Student: A phenylalanine on one of the target's helices is ringed by binder side chains. What are these proteins?

Tutor: The target is an ECF-subfamily RNA polymerase sigma-70 factor from Chitinophagaceae, and its partner is a 71-residue minibinder. Every structure and binding outcome here is computed, not measured.

Student: Here are the sequences.

Target: MLENTVQDIALWDSFKKGEPEAFRQLFRRYYPSLYLYGHKITPDKELLEDCIQDLFTELWLSPSKTPVQSVRAYLLKALQYKLLKSIQKRSKIQLGEDTPDTFQISHENFIILREHQEENGEKVKTAMEQLSPRQQEIVYLRFFQELSYEEISEVMHINYQVARNLLYQSIKALRKTLA

Starting binder: MSEELELRLFKAAKLFVAIFGGPDPDDDNEETEKFAEKFLKIAAKPIDDDDDDDDEGLDFKIIFTLAAFFQ

Folding the sequences together gives this model.
């Protein structure tokens, strides 16, 4: 249910006014997509869960008055920032704000179901591994989080036309490898 | 099959259409939706020995692998 932007904005406004039911509804609605996205950035489940909890706690205690165009894009972007900062502190390595080099679609949970499917499974794995991390991210956001290009632009820190071109090139690369 | 897996397969089927369905990879139209729904109905069937006859145009193996990869 990804097109309820008007309902989400009203729910967001109630949440920012401190209404507990709005907090519960936003958390319940967005926690699964936030977890799935964040797990592609880090395999550390405890860090991910702590970052999501901190995100909502900070928003609850100190709400921004800035209007949002997309609640989900704002939350995904905010989670990305918190995770990258936390990863940076642990590794003492500076990461770029708009380049999540740690983004991985599949960390270790890829399962090949049967030998007769081995040929196609290897083609898909090869095709996905040939995509850059940014290309993998935009395919994921577009098809599995079902974000609009405007929302993708916000999450990935790129403009609309760059997002459209990046997705086009990603699909073209997949087609070339899988055809 | 769980509701989570069904949703992921539906989205993977849409990606499959974007990859193989022609020059407009962004066309989230009625035909793409109908393909994804047809795929889910076939994938929900009990497995038997006759699965191969009608699946040549759907390419289930690629769609299942895409869904697993984006888990």
């Amino acid at each position: 249910m990804l097109e309820n932007t008007v309902q989400d904005i009203a729910l967001w406004d109630s949440f920012k006014k401190g209404e507990p039911e709005a907090f519960r509804q936003l958390f319940r609605r967005y926690y699964p997509s936030l977890y799935l996205y964040g797990h592609k950035i880090t395999p550390d489940k405890e860090l991910l869960e702590d970052c999501i909890q901190d995100l909502f706690t900070e928003l609850w205690l100190s709400p921004s008055k800035t209007p949002v165009q997309s609640v989900r894009a704002y939350l995904l972007k905010a989670l990305q920032y918190k995770l990258l900062k936390s990863i940076q502190k642990r590794s003492k390595i500076q990461l770029g704000e708009d380049t999540p080099d740690t983004f991985q679609i599949s960390h270790e949970n890829f399962i090949i179901l049967r030998e007769h499917q081995e040929e196609n499974g290897e083609k898909v794995k090869t095709a996905m591994e040939q995509l850059s991390p940014r290309q993998q991210e935009i395919v994921y956001l577009r098809f599995f989080q079902e974000l609009s290009y405007e929302e993708i632009s916000e999450v990935m820190h790129i403009n609309y036309q760059v997002a459209r071109n990046l997705l086009y090139q990603s699909i073209k690369a997949l087609r070339k490898t899988l055809a | 099959m769980s509701e989570e897996l069904e949703l992921r397969l539906f989205k993977a089927a849409k990606l499959f259409v974007a990859i193989f369905g022609g020059p407009d990879p962004d066309d989230d139209n009625e035909e793409t939706e109908k393909f994804a729904e047809k795929f889910l109905k076939i994938a929900a069937k009990p497995i038997d020995d006759d699965d191969d006859d009608d699946d040549e145009g759907l390419d289930f193996k690629i769609i299942f692998t895409l869904a697993a990869f984006f888990q």

Tutor: That ring is Phe144. Lys40 and all residues numbered above 100 are the target's; the rest are the binder's. Each step makes swaps in the parent, the best design so far.

Student: The first step is K11Q with F70L. Lys11 touches Phe144 and Glu146, while Phe70 rests against Ile105, Met128, Val139, Tyr140 and Phe144. What happens?

Tutor: The pair underperforms badly in silico. Gln11 hydrogen-bonds to Glu146, but Leu70 keeps only Ile105 and Phe144 from that patch, and Lys14 loses its salt bridge to Glu146. Either swap could be responsible.

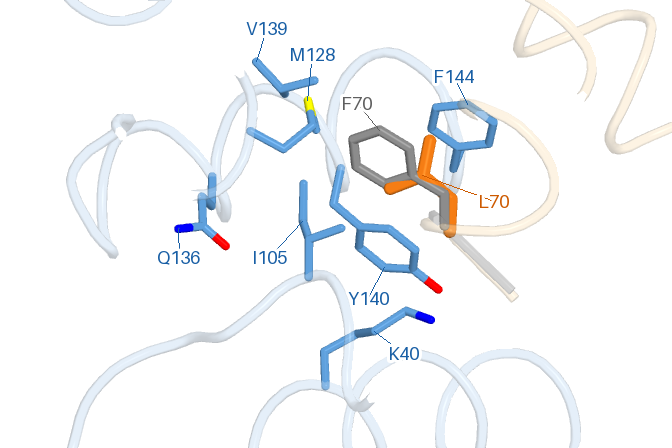
F70L amid target Ile105, Met128, Val139, Tyr140 and Phe144, with the old side chain gray, the new one orange and target residues blue. These views use one predicted model apiece and draw its polar contacts as dashes; a bond that most other predictions lack is treated as absent in the text.

Student: What about I19F, F20Y, K61M and Q71N? Ile19 meets Ile171, Leu174, Arg175 and Leu178; Phe20 touches Leu178; Lys61 lies against Gln117 and Asn120; and Gln71's backbone bonds to Lys40.

Tutor: This variant underperforms heavily in silico, with no reliable placement on the target. A ring may crowd position 19, but that is a guess.

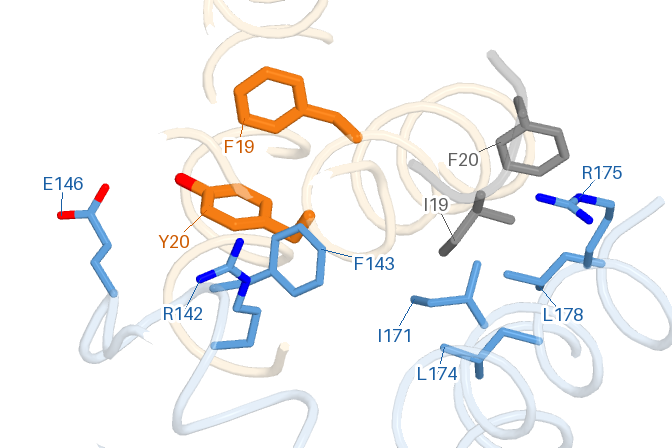
I19F and F20Y laid onto the earlier pose, near target Ile171, Leu174, Arg175 and Leu178.

Student: And K11E, L15I, F20V and F70Y? Besides the contacts of Lys11, Phe20 and Phe70, that involves Leu15's with Val139, Phe143 and Phe144.

Tutor: It underperforms by a wide margin in silico, and its pose is uncertain. Glu11 might repel Glu146, though the other swaps cloud the cause.

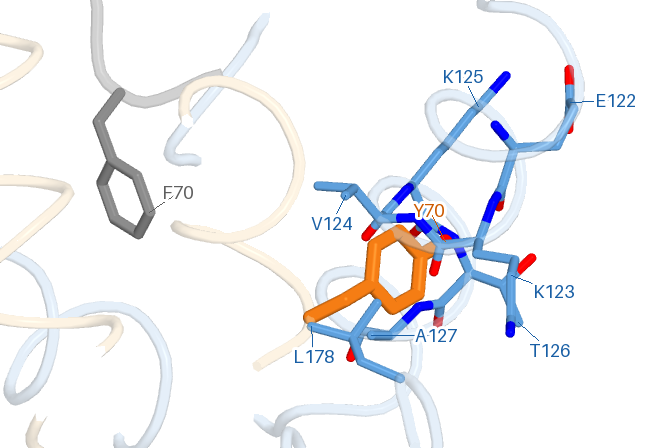
F70Y laid onto the earlier pose, with target Val124, Lys125 and Leu178 among the residues drawn.

Student: How does I19L fare alone, given Ile19's reach from Ile171 to Leu178?

Tutor: It underperforms in silico. Leu19 retains Ile171, Leu174 and the backbone bond to Arg175, but its packing against Arg175 and Leu178 disappears. These side chains are isomers, so isoleucine's branch near the backbone probably fits the surface better.

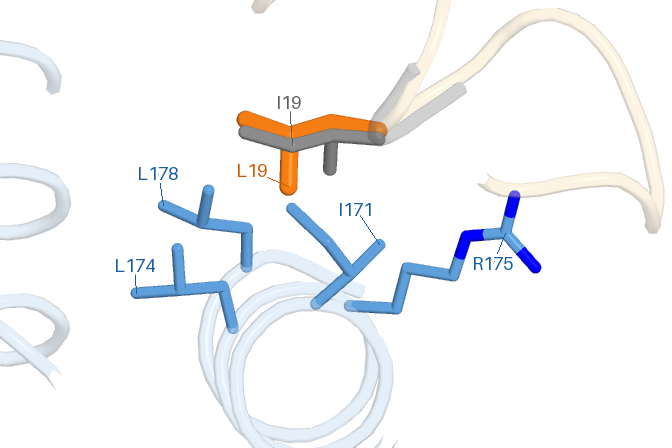
I19L beside target Ile171, Leu174, Arg175 and Leu178.

Student: K11S with F20W shortens the lysine beside Phe144 and Glu146 and enlarges the ring on Leu178. The result?

Tutor: In silico, it underperforms the parent. Ser11 touches Phe144 and bonds to Phe143's backbone but misses Glu146, while Trp20 finds nothing beyond Leu178. Lysine's reach may matter, although neither swap is isolated.

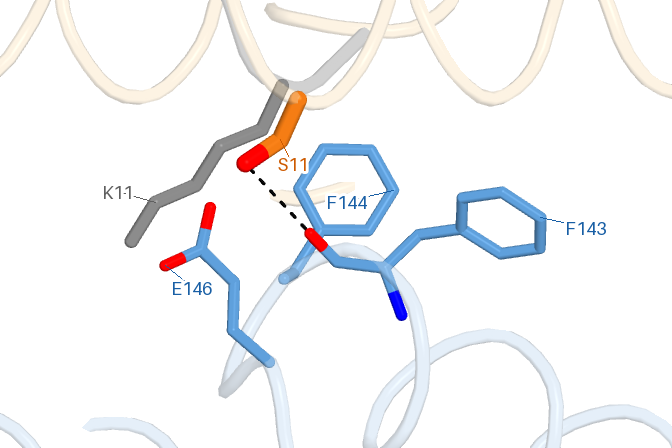
K11S near target Phe143, Phe144 and Glu146.

Student: Next come K14E, F20W, G22F and D59F. Lys14 pairs with Glu146, Phe20 touches Leu178, Gly22's backbone bonds to Arg175, and Asp59 has no lasting contact.

Tutor: They underperform severely in silico and yield no trustworthy complex. Turning a salt bridge into facing negative charges is one plausible cost; stiffening a glycine-containing loop is another.

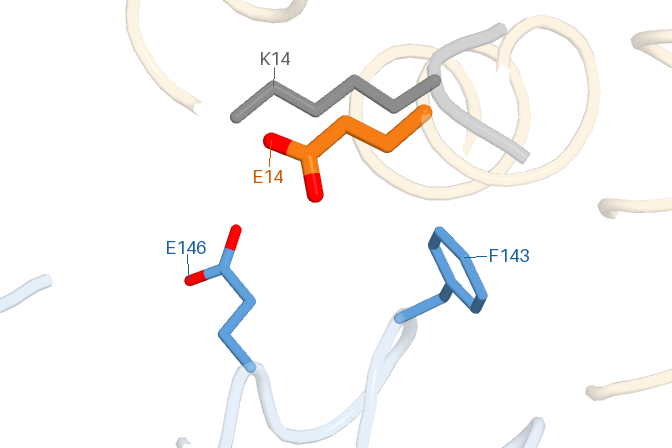
K14E near target Phe143 and Glu146.

Student: What of K14L, L15F, I19V and L66M? These affect the Glu146 bridge, Leu15's patch around Phe143, Ile19's around Leu174, and Leu66, which grazes Val124 and Phe144.

Tutor: The set greatly underperforms in silico, without a dependable pose. Removing a charge while resizing neighboring hydrophobic residues may disrupt the first helix's fit.

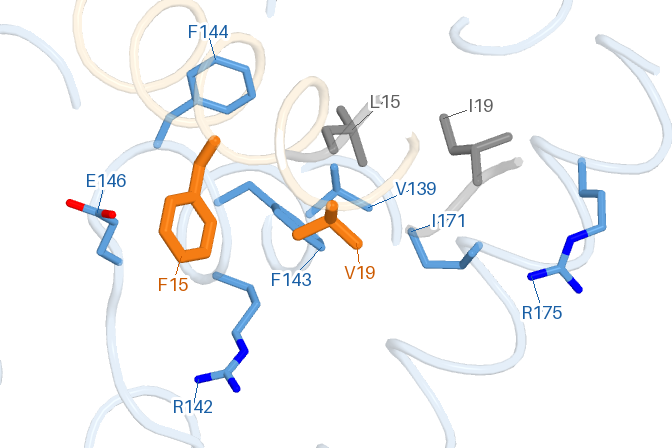
L15F and I19V laid onto the earlier pose, near target Val139, Phe143, Phe144, Ile171 and Arg175.

Student: Consider R8L, A18V, D55V and K61S. Arg8 leans on Phe144, Ala18 touches Phe143 and bonds through its backbone to Arg175, Asp55 has no steady partner, and Lys61 meets Gln117 and Asn120.

Tutor: This combination outperforms in silico and becomes the parent. Leu8 stays on Phe144, Val18 adds Ile171, and Ser61 hydrogen-bonds to Asn120; Val55 remains free. Ile19 gives up Ile171 and its backbone bond to Arg175. More nonpolar packing around the phenylalanines may help, but credit belongs to the group.

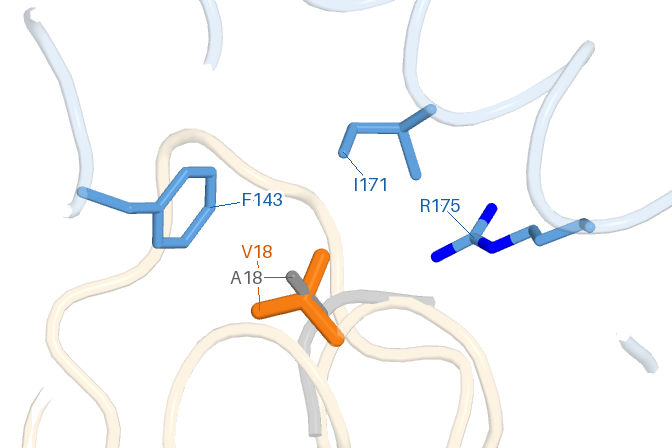
A18V beside target Phe143, Ile171 and Arg175.

Student: P25Y changes a loop proline now resting on Leu167 and Ile171. How does it do?

Tutor: It outperforms in silico and is carried forward. Tyr25 makes only a backbone bond to Arg175. However, Asp27 now forms a salt bridge with Arg142 and touches Phe143, while Asp26 leaves Tyr149. Losing proline's constraint probably lets the acidic loop settle differently.

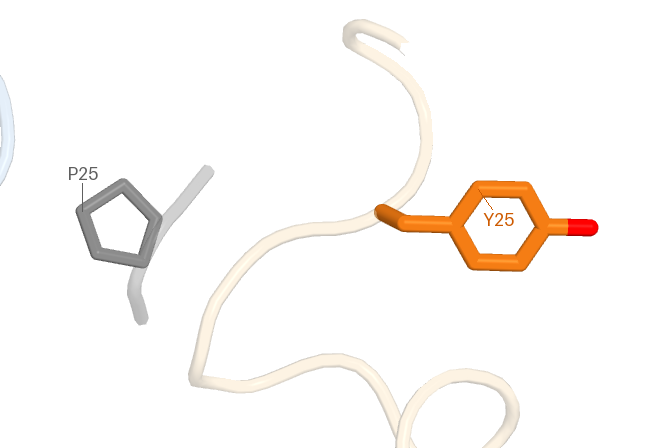
P25Y with the old binder laid onto the new pose and no target residue close enough to draw.

Student: F70V shrinks the ring lying among Ile105, Met128, Val139, Tyr140 and Phe144. What follows?

Tutor: It roughly matches the parent in silico, so Phe70 stays. Val70 loses Met128 and Val139 but keeps the others, and its backbone takes over Gln71's bond to Lys40. Apparently a ring is not essential here.

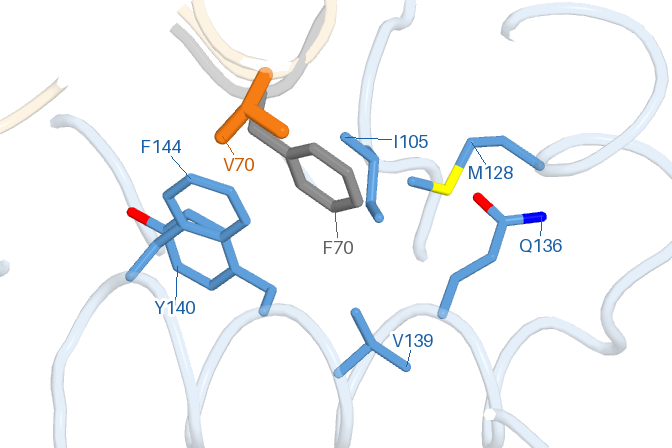
F70V amid target Ile105, Met128, Val139, Tyr140 and Phe144.

Student: And L15A with A68Y? Leu15 covers Val139, Phe143 and Phe144, and Ala68 touches Phe110.

Tutor: Together they underperform sharply in silico. Tyr68 spreads along His107 to Phe110, hydrogen-bonding to the target backbone, but Ala15 cannot reach Val139, and Ile19 loses Leu178. The new contacts may not repay a gap in the hydrophobic center, or the tyrosine may itself displace the binder.

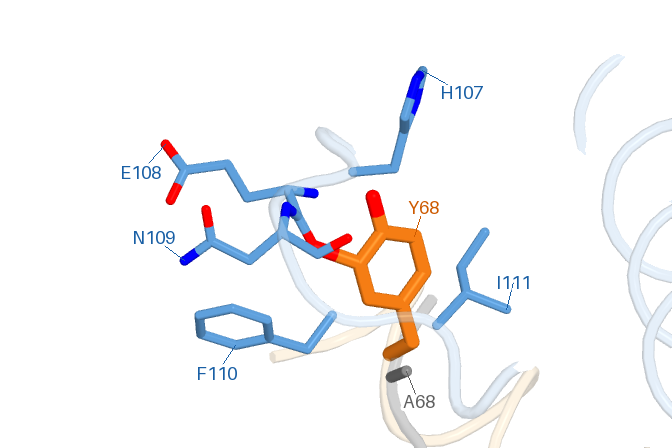
A68Y beside target His107, Glu108, Asn109 and Phe110.

Student: Take L8A, F20V, D27S and F69M. Leu8 contacts Phe144; Phe20, Leu178 and Ala179; Asp27, Arg142, Phe143, Tyr149 and Leu167; and Phe69, Ile105, Lys125 and Met128.

Tutor: That step underperforms in silico. Ala8 and Val20 only brush the target, and Met69 trades Lys125 for Val124. Ser27 hydrogen-bonds to Arg142, whose salt bridge passes to Asp26. Thinner packing overall is a likely cost.

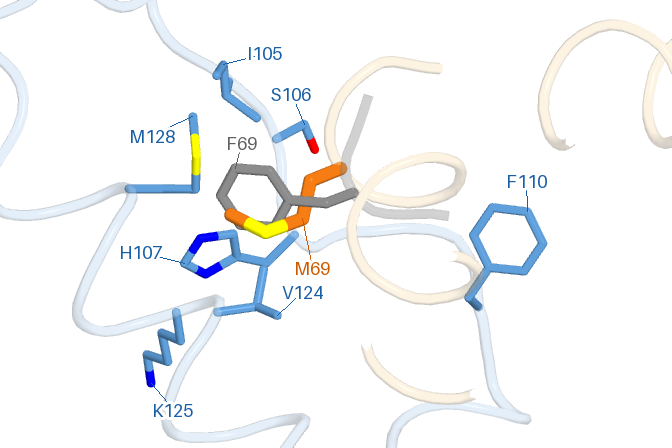
F69M near target Ile105, Val124, Lys125 and Met128.

Student: What does F70R do where Phe70 meets the patch around Met128 and Tyr140?

Tutor: It underperforms drastically in silico, leaving no credible pose. This mostly nonpolar pocket accommodates phenylalanine or valine, so burying a charge is the probable problem.

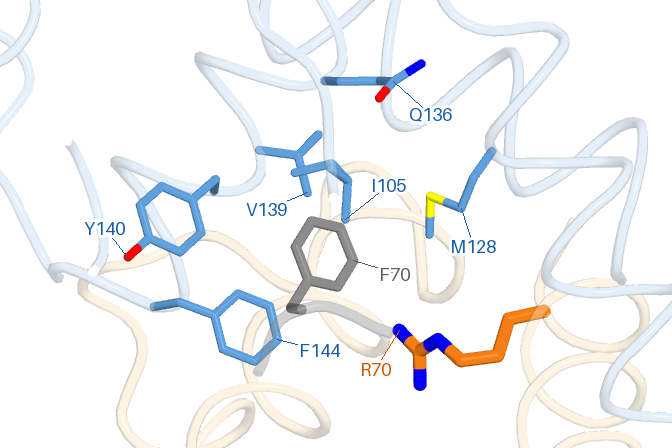
F70R laid onto the earlier pose, amid target Ile105, Met128, Val139, Tyr140 and Phe144.

Student: How about K11L, D27Y, D52P and D54P? Lys11 meets Phe144 and Glu146, Asp27 bonds to Arg142 and Tyr149, and Asp52 and Asp54 lack steady partners.

Tutor: In silico the variant falls far short, underperforming with no clear placement. Lost charges at the interface could explain it, as could prolines constraining the long loop.

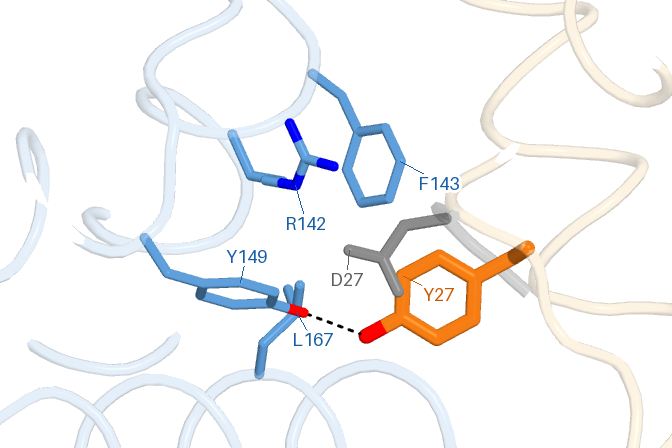
D27Y near target Arg142, Phe143, Tyr149 and Leu167.

Student: L5Q and I42A replace residues with no steady target contact. What is the outcome?

Tutor: The pair outperforms in silico, giving a new parent. Neither new residue engages the target. Lys14 gains Phe143 and Asp28 loses a salt bridge to Arg164, but the contacts do not explain the improvement.

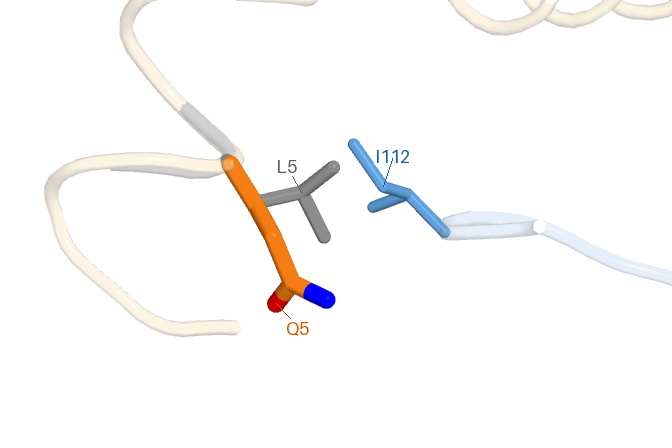
L5Q with target Ile112.

Student: What about L8F, F20Y, S61N and I62H? Leu8 is on Phe144, Phe20 on Leu178 and Ala179, Ser61 now skims His116 and Asn120, and Ile62 touches Asn120.

Tutor: These swaps underperform by a large margin in silico. Phe8, Tyr20 and His62 keep the same partners, and Asn61 has none. Lys14 loses Phe143 and Ile19 stops packing against Arg175, but such modest shifts hardly account for the drop.

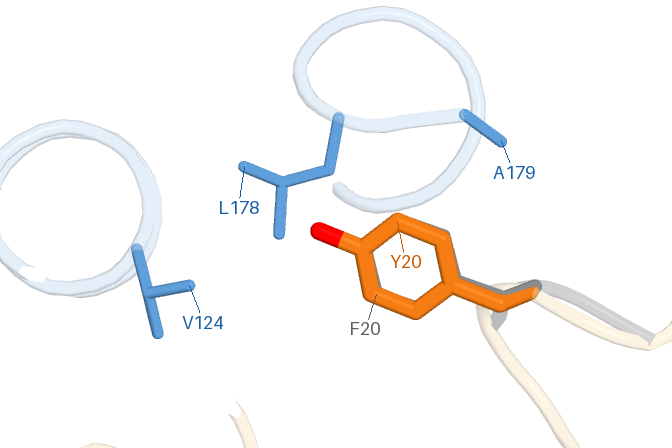
F20Y near target Val124, Leu178 and Ala179.

Student: And V18W with F70L? Val18 lies on Phe143 and Ile171, and Phe70 occupies its pocket beside Phe144.

Tutor: The design strongly underperforms in silico. Trp18 adds Leu167, but Asp27 loses Phe143 and its Arg142 salt bridge, suggesting that the large ring crowds the loop. Leu70 also keeps only Tyr140 and Phe144, so blame may be shared.

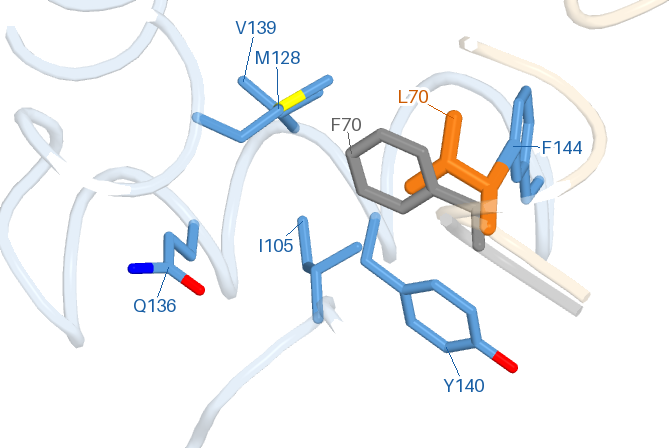
F70L amid target Ile105, Met128, Val139, Tyr140 and Phe144.

Student: S61T with F70L changes the serine skimming His116 and Asn120 and that same pocket-filling ring. How does it compare?

Tutor: It underperforms the parent in silico. Thr61 meets Gln117 and Asn120, while Leu70 retains just Ile105 and Phe144. Leucine may fit poorly, but it never appears alone, and valine's tolerance argues against size as the whole explanation.

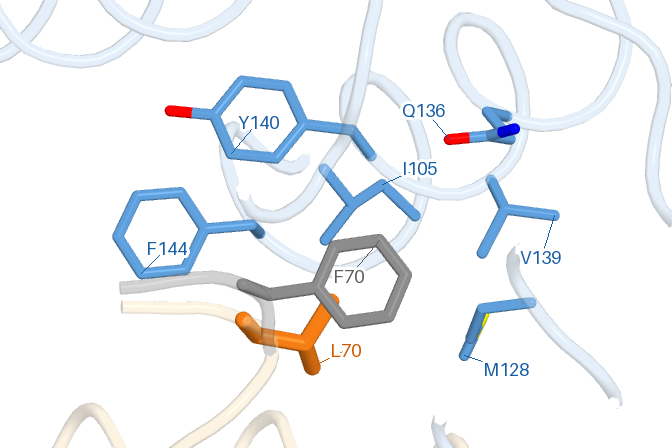
F70L with target Ile105, Met128, Val139, Tyr140 and Phe144.

Student: Which design is best overall?

Tutor: The one carrying R8L, A18V, D55V, K61S, P25Y, L5Q and I42A. It far outperforms the start in silico, with a confidently predicted interface.

Final binder: MSEEQELLLFKAAKLFVVIFGGPDYDDDNEETEKFAEKFLKAAAKPIDDDDDDDVEGLDFSIIFTLAAFFQ

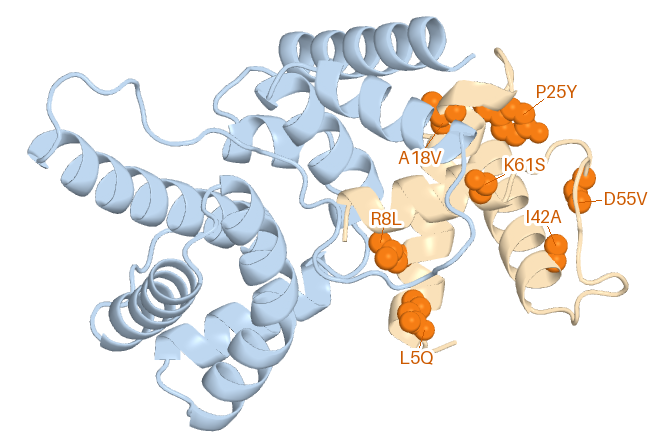
The final complex, with the target pale blue, the binder pale orange and side chains that differ from the start as orange spheres.

Student: So what does this target want from a binder?

Tutor: The predictions favor a nonpolar face around target Phe143 and Phe144, built from binder Leu8, Ala12, Leu15 and Val18. Ile19 and Phe20 extend it toward Leu178, with isoleucine preferred over leucine at 19. On the third helix, Phe69 covers Ile105, Val124 and Met128, and position 70 suits phenylalanine or valine.

At the rim, they favor complementary charges: Lys11 and Lys14 beside Glu146, and Asp27 and Asp28 facing Arg142, with tyrosine preferred over proline at loop position 25.

They disfavor arginine at 70 and, less certainly because those swaps come in groups, acids near Glu146, alanine at 15, tryptophan at 18 and leucine at 70.